A helical minibinder against an HhH-GPD domain protein

The binder covers a largely helical surface of an HhH-GPD domain-containing protein from Candidatus Nealsonbacteria, where hydrophobic side chains lie among charged residues and polar loops. It has 66 residues and presents two helices to this surface. All the structures and binding effects described here are computed, and none has been measured.

Target sequence: MAKVVINKEKCKEDAALMRDFSFEHPEAKKGFQDSEKELFYLFIVVGICHQINWNFLVQALKKIREQFPSKFTPEYMQNVSDEEVFGWLADYPKKWRLGKRFKRGELVRDMCGELVQKYEGKVENVLKKSGNRMGNDNGLYSLLKDFQAYGEDPLCKKSAVFIDLIY

Starting binder: GMSKEDRFYLLRYMIQADDAAEIIRELKEAPEGDEEERKELKERLAEVFENMEDIVEGYEAFKAAQ

This is the structural model for those sequences.
């Protein structure tokens, strides 16, 4: 990098994001684990965070959850169309986000389909099956690999982000 | 060890870096004469680098505000 300049607006955005996820606040961590709505939201955000601005994605999905809560569920989203997922991101200024090459619809359908089929539609049940273990057989890293978004990610980076957000 | 905050910025940076590597592979495989595809890939790559720079700037601003 040739030059680094502090951007106060970006600092506010990042601080708000960290406060929303509460990495260092135990009560907020418990709140996330005790709230299936927050767990599922975070699971989707992290699952499709590739090739998009993080802050935009967080706000776009938050808006959809708030405005259409019956559509932001594993049961509805296991069959969501690529066109509807694109519509969630319609304010993003770059046209290339439109193509199936980004796989966002495919990944959302897979994450939600697996939740419905194997976990009674609840991310908390992935955590319960893991026994809150990180590694080894049936640990969180292993169970998350069964979801295409997390299993296709090299070095399990999305899994590490998700785990850090909820623990 | 690395704090969770440091890790959060690093991991998001690494996700964008993998995005950049994927686009570079697509550029290498794109036909030389397909100017539309090559232009799109170059624009996507520029956006990924901007996202990476945003992450670094956010991290440094976060550390400076502590």

Every mutation is in the binder. Each variant is made from the running best, initially the starting design, and compared with it.

1. K4L/E40Y changes Lys4, which hydrogen-bonds to the backbone of target Tyr167 from the first helix, and Glu40, which grazes target Arg101 from the second. The variant is predicted to leave the binder far less able to bind. No reliable pose emerges. Leucine cannot make the lysine's side-chain hydrogen bond, but either mutation could be responsible.

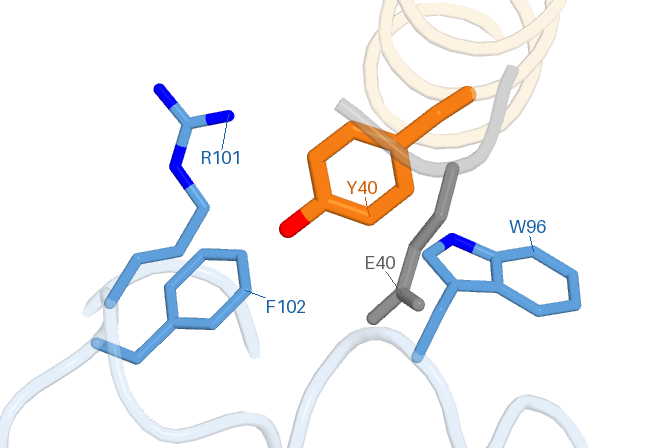
E40Y near target Trp96, Arg101 and Phe102, with the old side chain in gray, the new one in orange and target residues in blue. The close-ups each come from a single predicted structure, whose polar contacts are dashed; only those that persist from model to model count as bonds in the text.

2. R44Q replaces a second-helix arginine that hydrogen-bonds to target Gln51 and lies against Trp96, Arg101 and Phe102. Predicted engagement of the target strengthens, and the variant becomes the running best. The pose shifts, and Gln44 only brushes target Arg101 and Phe102. Since the improvement comes with less contact here, it probably reflects relief of the repulsion between the two arginines.

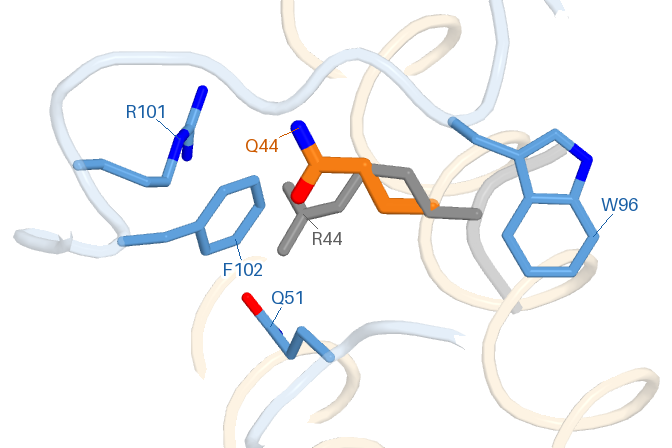
R44Q with target Gln51, Trp96, Arg101 and Phe102.

3. F8Y adds a hydroxyl to Phe8, a first-helix residue nestled among target Met18, Trp54, Val161 and Leu165. Against the running best, the variant is predicted to bind far more weakly. It cannot be placed on the target with confidence. This hydrophobic pocket likely offers the hydroxyl neither room nor a partner to repay its loss of water.

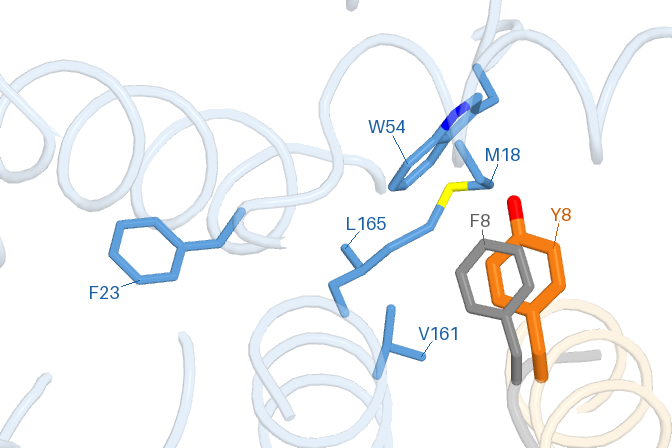
F8Y with target Met18, Phe23, Trp54, Val161 and Leu165.

4. Y9T shortens the neighboring Tyr9, which lightly touches target Asp14 and Met18. The mutation is unfavorable for predicted binding. Thr9 makes no lasting contact, the pose moves, and binder Gln16 loses its hydrogen bond to the backbone of target Cys49. The tyrosine's long reach may help seat the helix despite its light contact.

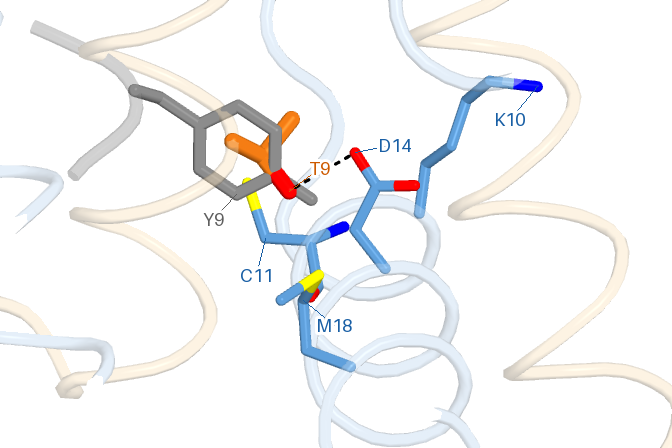
Y9T with target Lys10, Cys11, Asp14 and Met18.

5. N51D puts a charge on second-helix Asn51, which rests against target Asn53. The variant is expected to leave the binder much less able to bind, and it has no dependable pose. The shape hardly changes, so the likely cost is holding a carboxylate against the target's loop, or giving up the amide's hydrogen-bond donor.

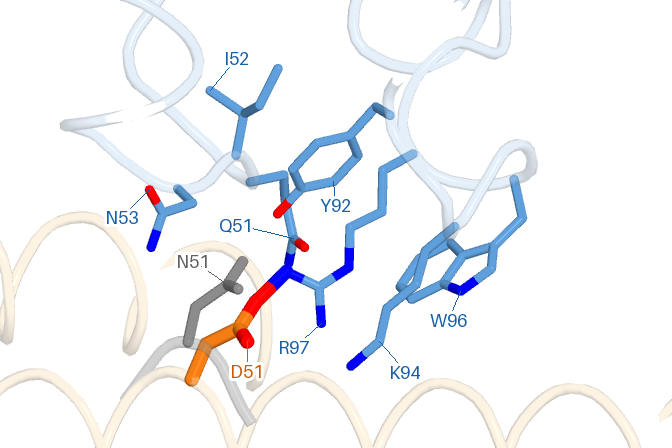
N51D with target Gln51, Ile52, Asn53, Tyr92 and Arg97.

6. L11F/D54Y enlarges Leu11, which sits against target Lys157, Ala160 and Val161, and Asp54, which hydrogen-bonds to target Asn53. Modelled engagement falls sharply, with no convincing placement of the binder. Phenylalanine may crowd the leucine's site, or tyrosine may spoil a polar contact; the pair does not distinguish these possibilities.

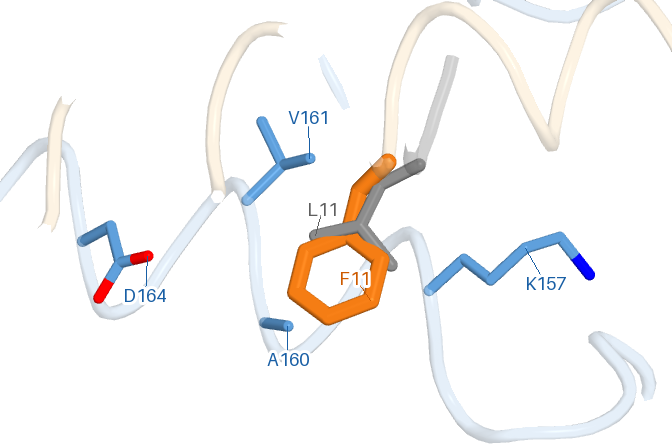
L11F with target Lys157, Ala160, Val161 and Asp164.

7. E47N/G58R alters two second-helix residues: Glu47, lying against target Lys95 and Trp96, and Gly58, just touching target Asp14. Compared with the running best, the variant is predicted to bind more tightly, and both mutations are kept. Asn47 merely skims target Lys95, while Arg58 forms salt bridges with target Glu13 and Asp14 and hydrogen bonds to Asn55 and the Lys10 backbone. Binder Tyr9 gains a hydrogen bond to target Asp14, and binder Glu57 a salt bridge with target Lys10. An arginine reaching an acidic patch is an attractive explanation, although G58R is not tested alone.

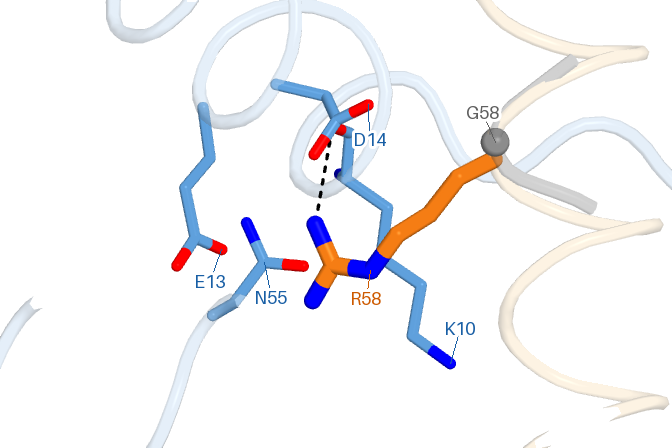
G58R with target Lys10, Glu13, Asp14 and Asn55.

8. R12Q/E40R changes Arg12, which forms a salt bridge with target Asp14 and leans on Trp54, and Glu40, now without a consistent contact. The pair is unfavorable for computed binding. Gln12 stays against target Trp54 but loses the salt bridge, Arg40 brings positive charge near target Arg101, and binder Glu57 no longer packs against target Lys10. Both changes of charge could contribute.

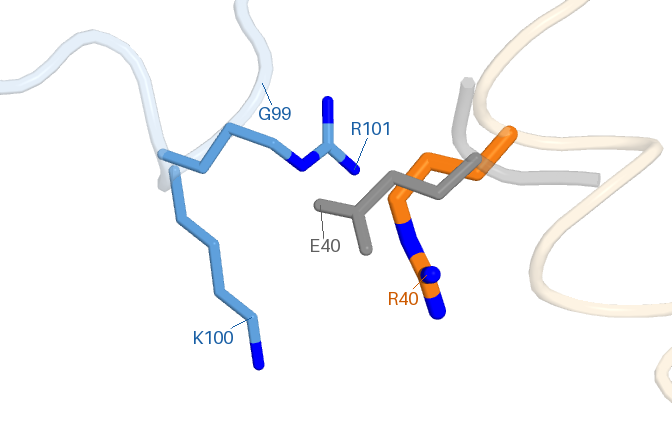
E40R with target Gly99, Lys100 and Arg101.

9. M2L/Y9T replaces Met2, in the N-terminal loop and not regularly touching the target, and Tyr9, which now hydrogen-bonds to target Asp14 and lies against Met18. The variant is predicted to leave the binder less able to bind. Neither new residue holds a contact, although binder Gln44 gains a hydrogen bond to target Arg101. Given variant 4, removal of the tyrosine is the likelier cause.

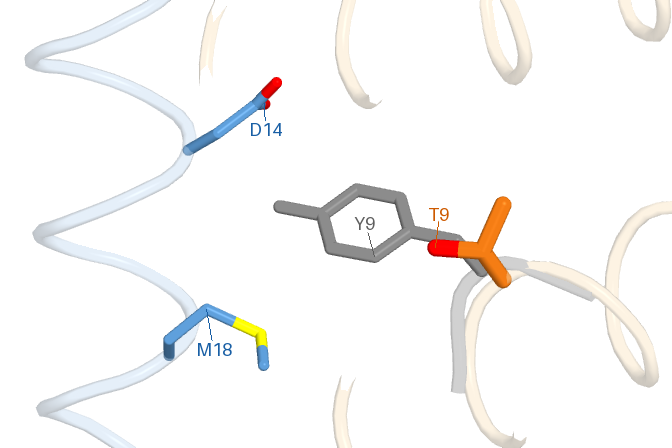
Y9T with target Asp14 and Met18.

10. Y9T/K28E pairs the same substitution of Tyr9, the partner of target Asp14 and Met18, with a charge reversal at first-helix Lys28, which has no persistent contact. Predicted engagement weakens. Neither Thr9 nor Glu28 engages the target steadily. The loss is common to all the Thr9 variants, suggesting that threonine is too short to do the tyrosine's job.

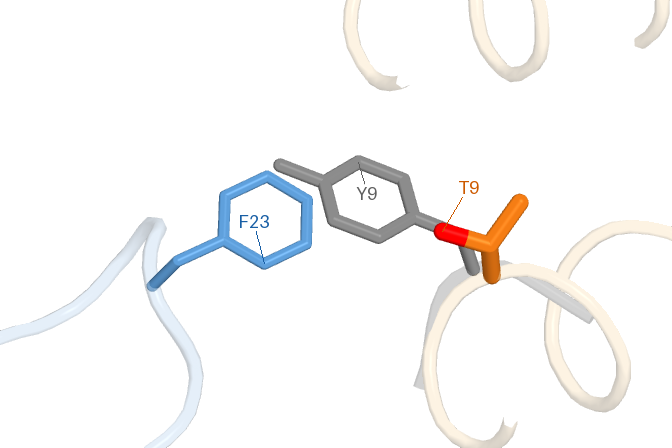
Y9T with target Phe23, the old binder superimposed on the new pose.

11. M2L/E40N changes Met2 and Glu40, neither of which maintains contact with the target. Set against the running best, the variant is predicted to bind more tightly, and it takes over with both mutations. Leu2 and Asn40 make no stable contact either. Elsewhere, binder Asn47 gains a hydrogen bond to target Tyr92, and binder Gln44 leaves target Phe102. These contacts do not readily explain the gain, and neither mutation can be singled out.

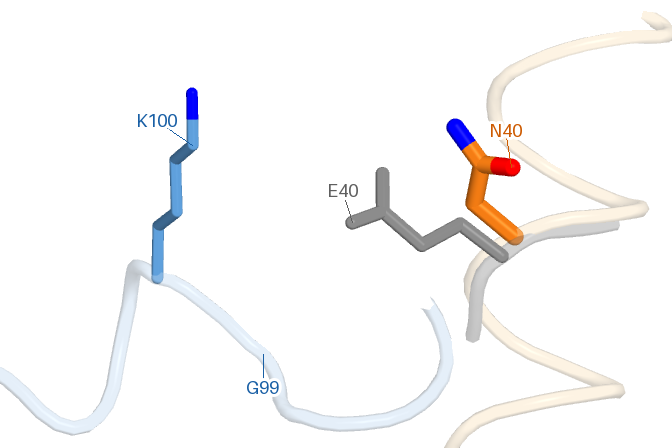
E40N with target Gly99 and Lys100.

12. E37M/Q44Y replaces second-helix Glu37, which forms a salt bridge with target Arg101, and Gln44, which now hydrogen-bonds to that arginine and rests on target Arg97 and Gly99. The pair is strongly unfavorable for predicted binding. Met37 finds no regular partner, Tyr44 lies against target Trp96, Arg101 and Phe102, and binder Glu26 stops packing on Arg101. The added aromatic contact apparently cannot make up for the lost polar interactions with this arginine.

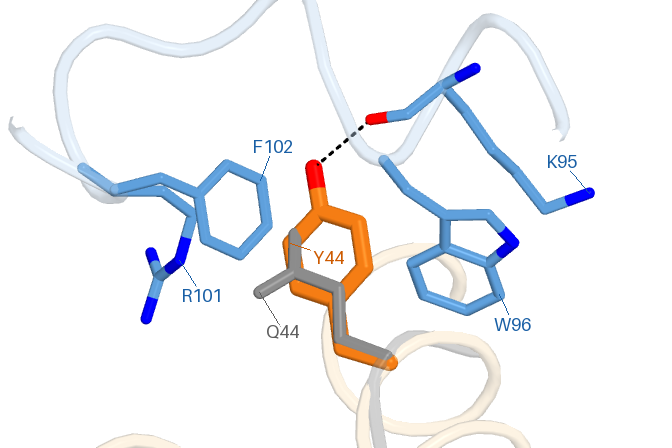
Q44Y with target Lys95, Trp96, Arg101 and Phe102, the old binder superimposed on the new pose.

13. K4W/D18Y puts aromatic rings in place of Lys4, bonded to the backbone of target Tyr167, and Asp18, which forms a salt bridge with target Lys157 while lying near Asp153. The variant is expected to leave the binder far less able to bind. The model settles on no trustworthy pose. Lost polar contacts at either end of this stretch of the first helix, or the added bulk, could account for it.

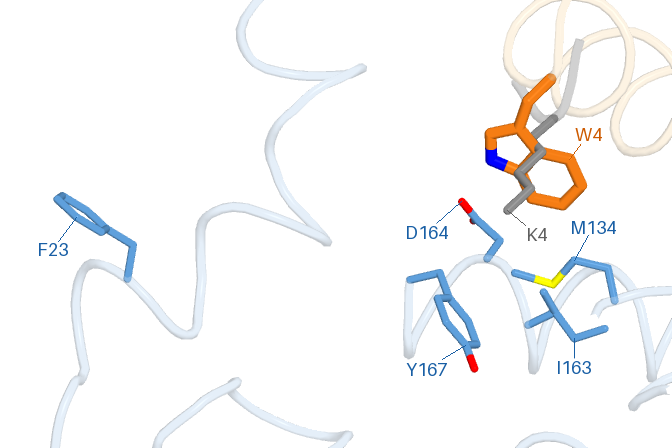
K4W with target Phe23, Met134, Ile163, Asp164 and Tyr167.

14. F8W enlarges Phe8 in the pocket formed by target Met18, Trp54, Val161 and Leu165. Computed engagement drops steeply. Trp8 reaches target Leu17 but loses Val161. Farther away, binder Glu26 loses its packing on target Arg101, and binder Asn47 its hydrogen bond to target Tyr92. Together with F8Y, this suggests a pocket closely fitted to phenylalanine, where a larger, more polar ring disturbs the seating of the binder.

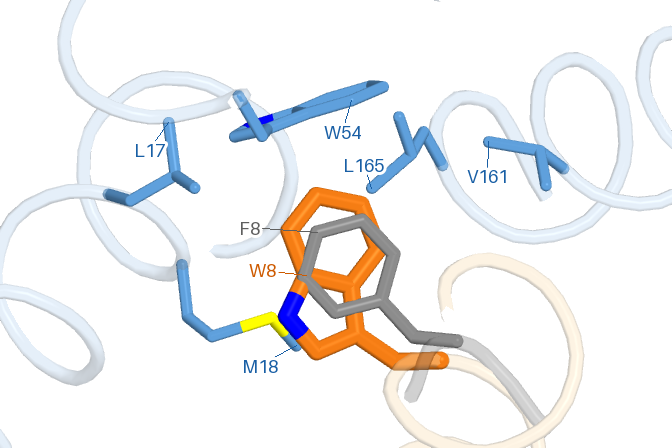
F8W with target Leu17, Met18, Trp54, Val161 and Leu165.

15. L41D/E50Q changes second-helix Leu41, in glancing contact with target Arg101, and Glu50, which forms a salt bridge with target Arg97. Relative to the running best, the variant is predicted to bind much more weakly. Asp41 gains a salt bridge with target Arg101, but Gln50 loses its contact, the pose shifts, and binder Asn47 no longer hydrogen-bonds to target Tyr92. The two salt bridges may not be equivalent, and aspartate may also support the helix less well than leucine.

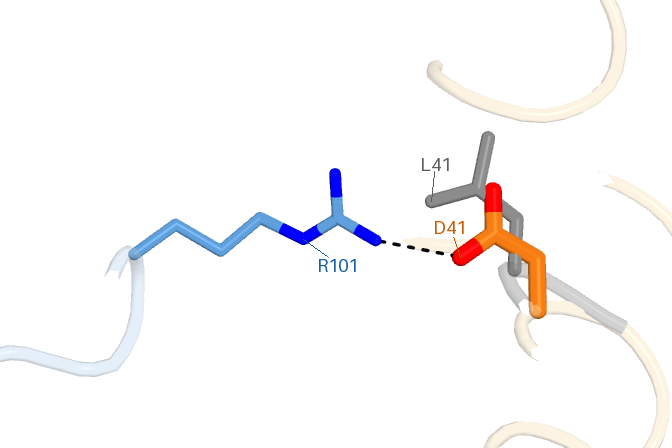
L41D with target Arg101.

16. D18P substitutes proline for Asp18, the first-helix carboxylate paired with target Lys157 and close to Asp153. The mutation is highly unfavorable for modelled binding. Pro18 scarcely reaches target Lys157. Binder Arg12 and Asp19 gain hydrogen bonds to target Asn55 and Gln51, respectively, but binder Phe8 loses target Val161 and Asp19 loses target His50. Proline removes the salt bridge and probably distorts the helix, outweighing any relief of repulsion from Asp153.

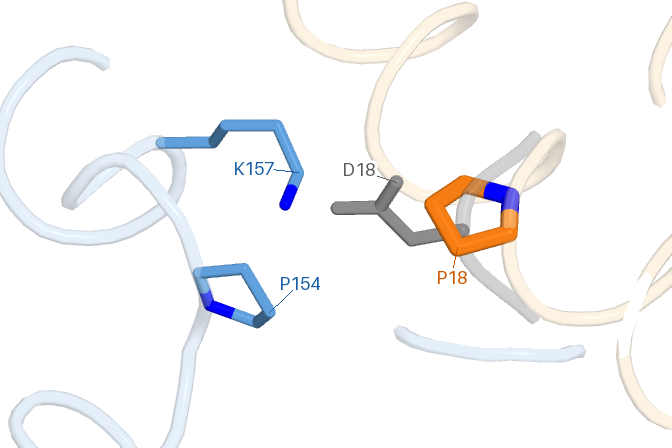
D18P with target Pro154 and Lys157.

17. I15V/N51L trims first-helix Ile15, set against target Cys49, His50, Lys157 and Lys158, and replaces Asn51, which touches target Asn53 and now hydrogen-bonds to Tyr92. The variant is predicted to leave the binder less able to bind. Val15 no longer reaches target Cys49, and Leu51 lies along target Gln51, Ile52 and Asn53 without the hydrogen bond. Binder Gln16 moves its backbone contact from target Ile52 to Gln51, while binder Phe8 and Asp19 lose target Val161 and His50. Looser packing and the missing amide are both plausible causes.

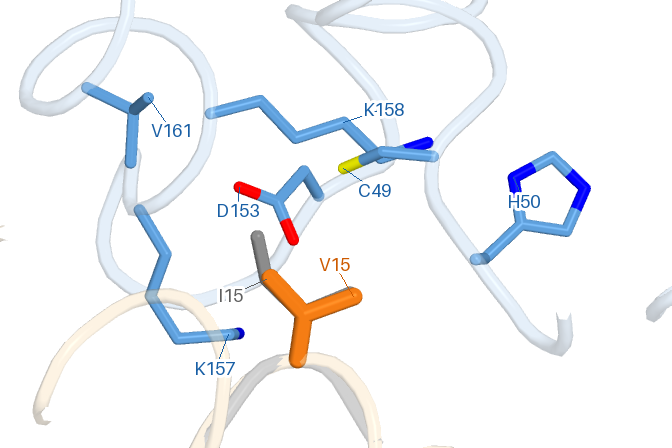
I15V with target Cys49, His50, Asp153, Lys157, Lys158 and Val161.

18. F8K/I15L changes Phe8, among target Met18, Trp54, Val161 and Leu165, and Ile15, against target Cys49, His50, Lys157 and Lys158. Predicted engagement declines greatly, and no credible pose is found. Placing a charge in the hydrophobic pocket is probably costly, though the different branching of Leu15 may contribute.

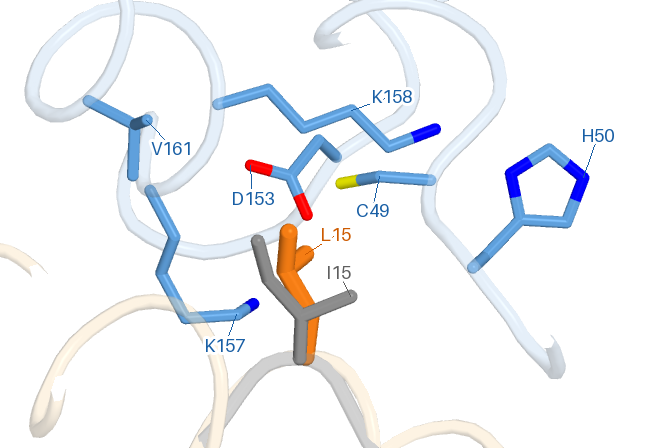
I15L with target Cys49, His50, Lys157, Lys158 and Val161, the variant superimposed on the earlier design's pose.

The best design overall is variant 11, carrying M2L/E40N/R44Q/E47N/G58R. It is predicted to bind far better than the starting design, and its interface is modelled with confidence.

Final binder: GLSKEDRFYLLRYMIQADDAAEIIRELKEAPEGDEEERKNLKEQLANVFENMEDIVERYEAFKAAQ

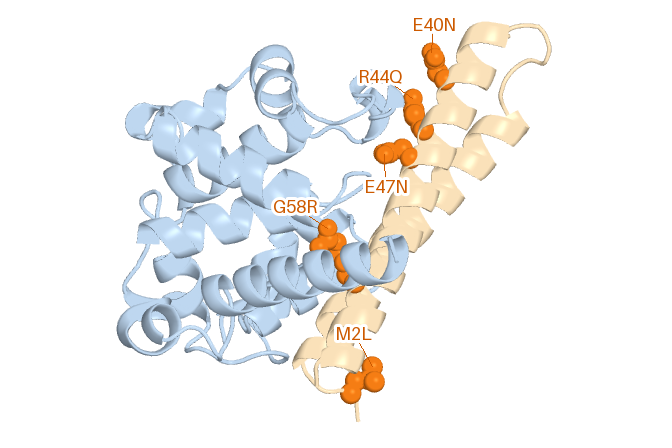
The final complex, with the target in pale blue, the binder in pale orange and side chains that differ from the start as orange spheres.

For this target, the predictions favor a closely fitted hydrophobic face on the binder's first helix. Phe8 suits the pocket of target Met18, Trp54, Val161 and Leu165, while Leu11 and Ile15 continue the face along target Lys157, though these last two are changed only in pairs. Beside them, the predictions favor binder Tyr9 reaching target Asp14, and Asp18 in an unbroken helix opposite target Lys157.

On the second helix they favor polar side chains matched to the local charge. Binder Arg58 meets target Glu13 and Asp14, and binder Glu37 and Glu50 meet target Arg101 and Arg97, although the evidence for each comes from double mutants. Neutral amides fit between these sites, with binder Gln44 beside target Arg101, and binder Asn47 and Asn51 bonded to target Tyr92. The predictions argue against a larger or more polar residue at binder position 8, threonine at 9, proline at 18, aspartate at 51, and positive charge facing target Arg101.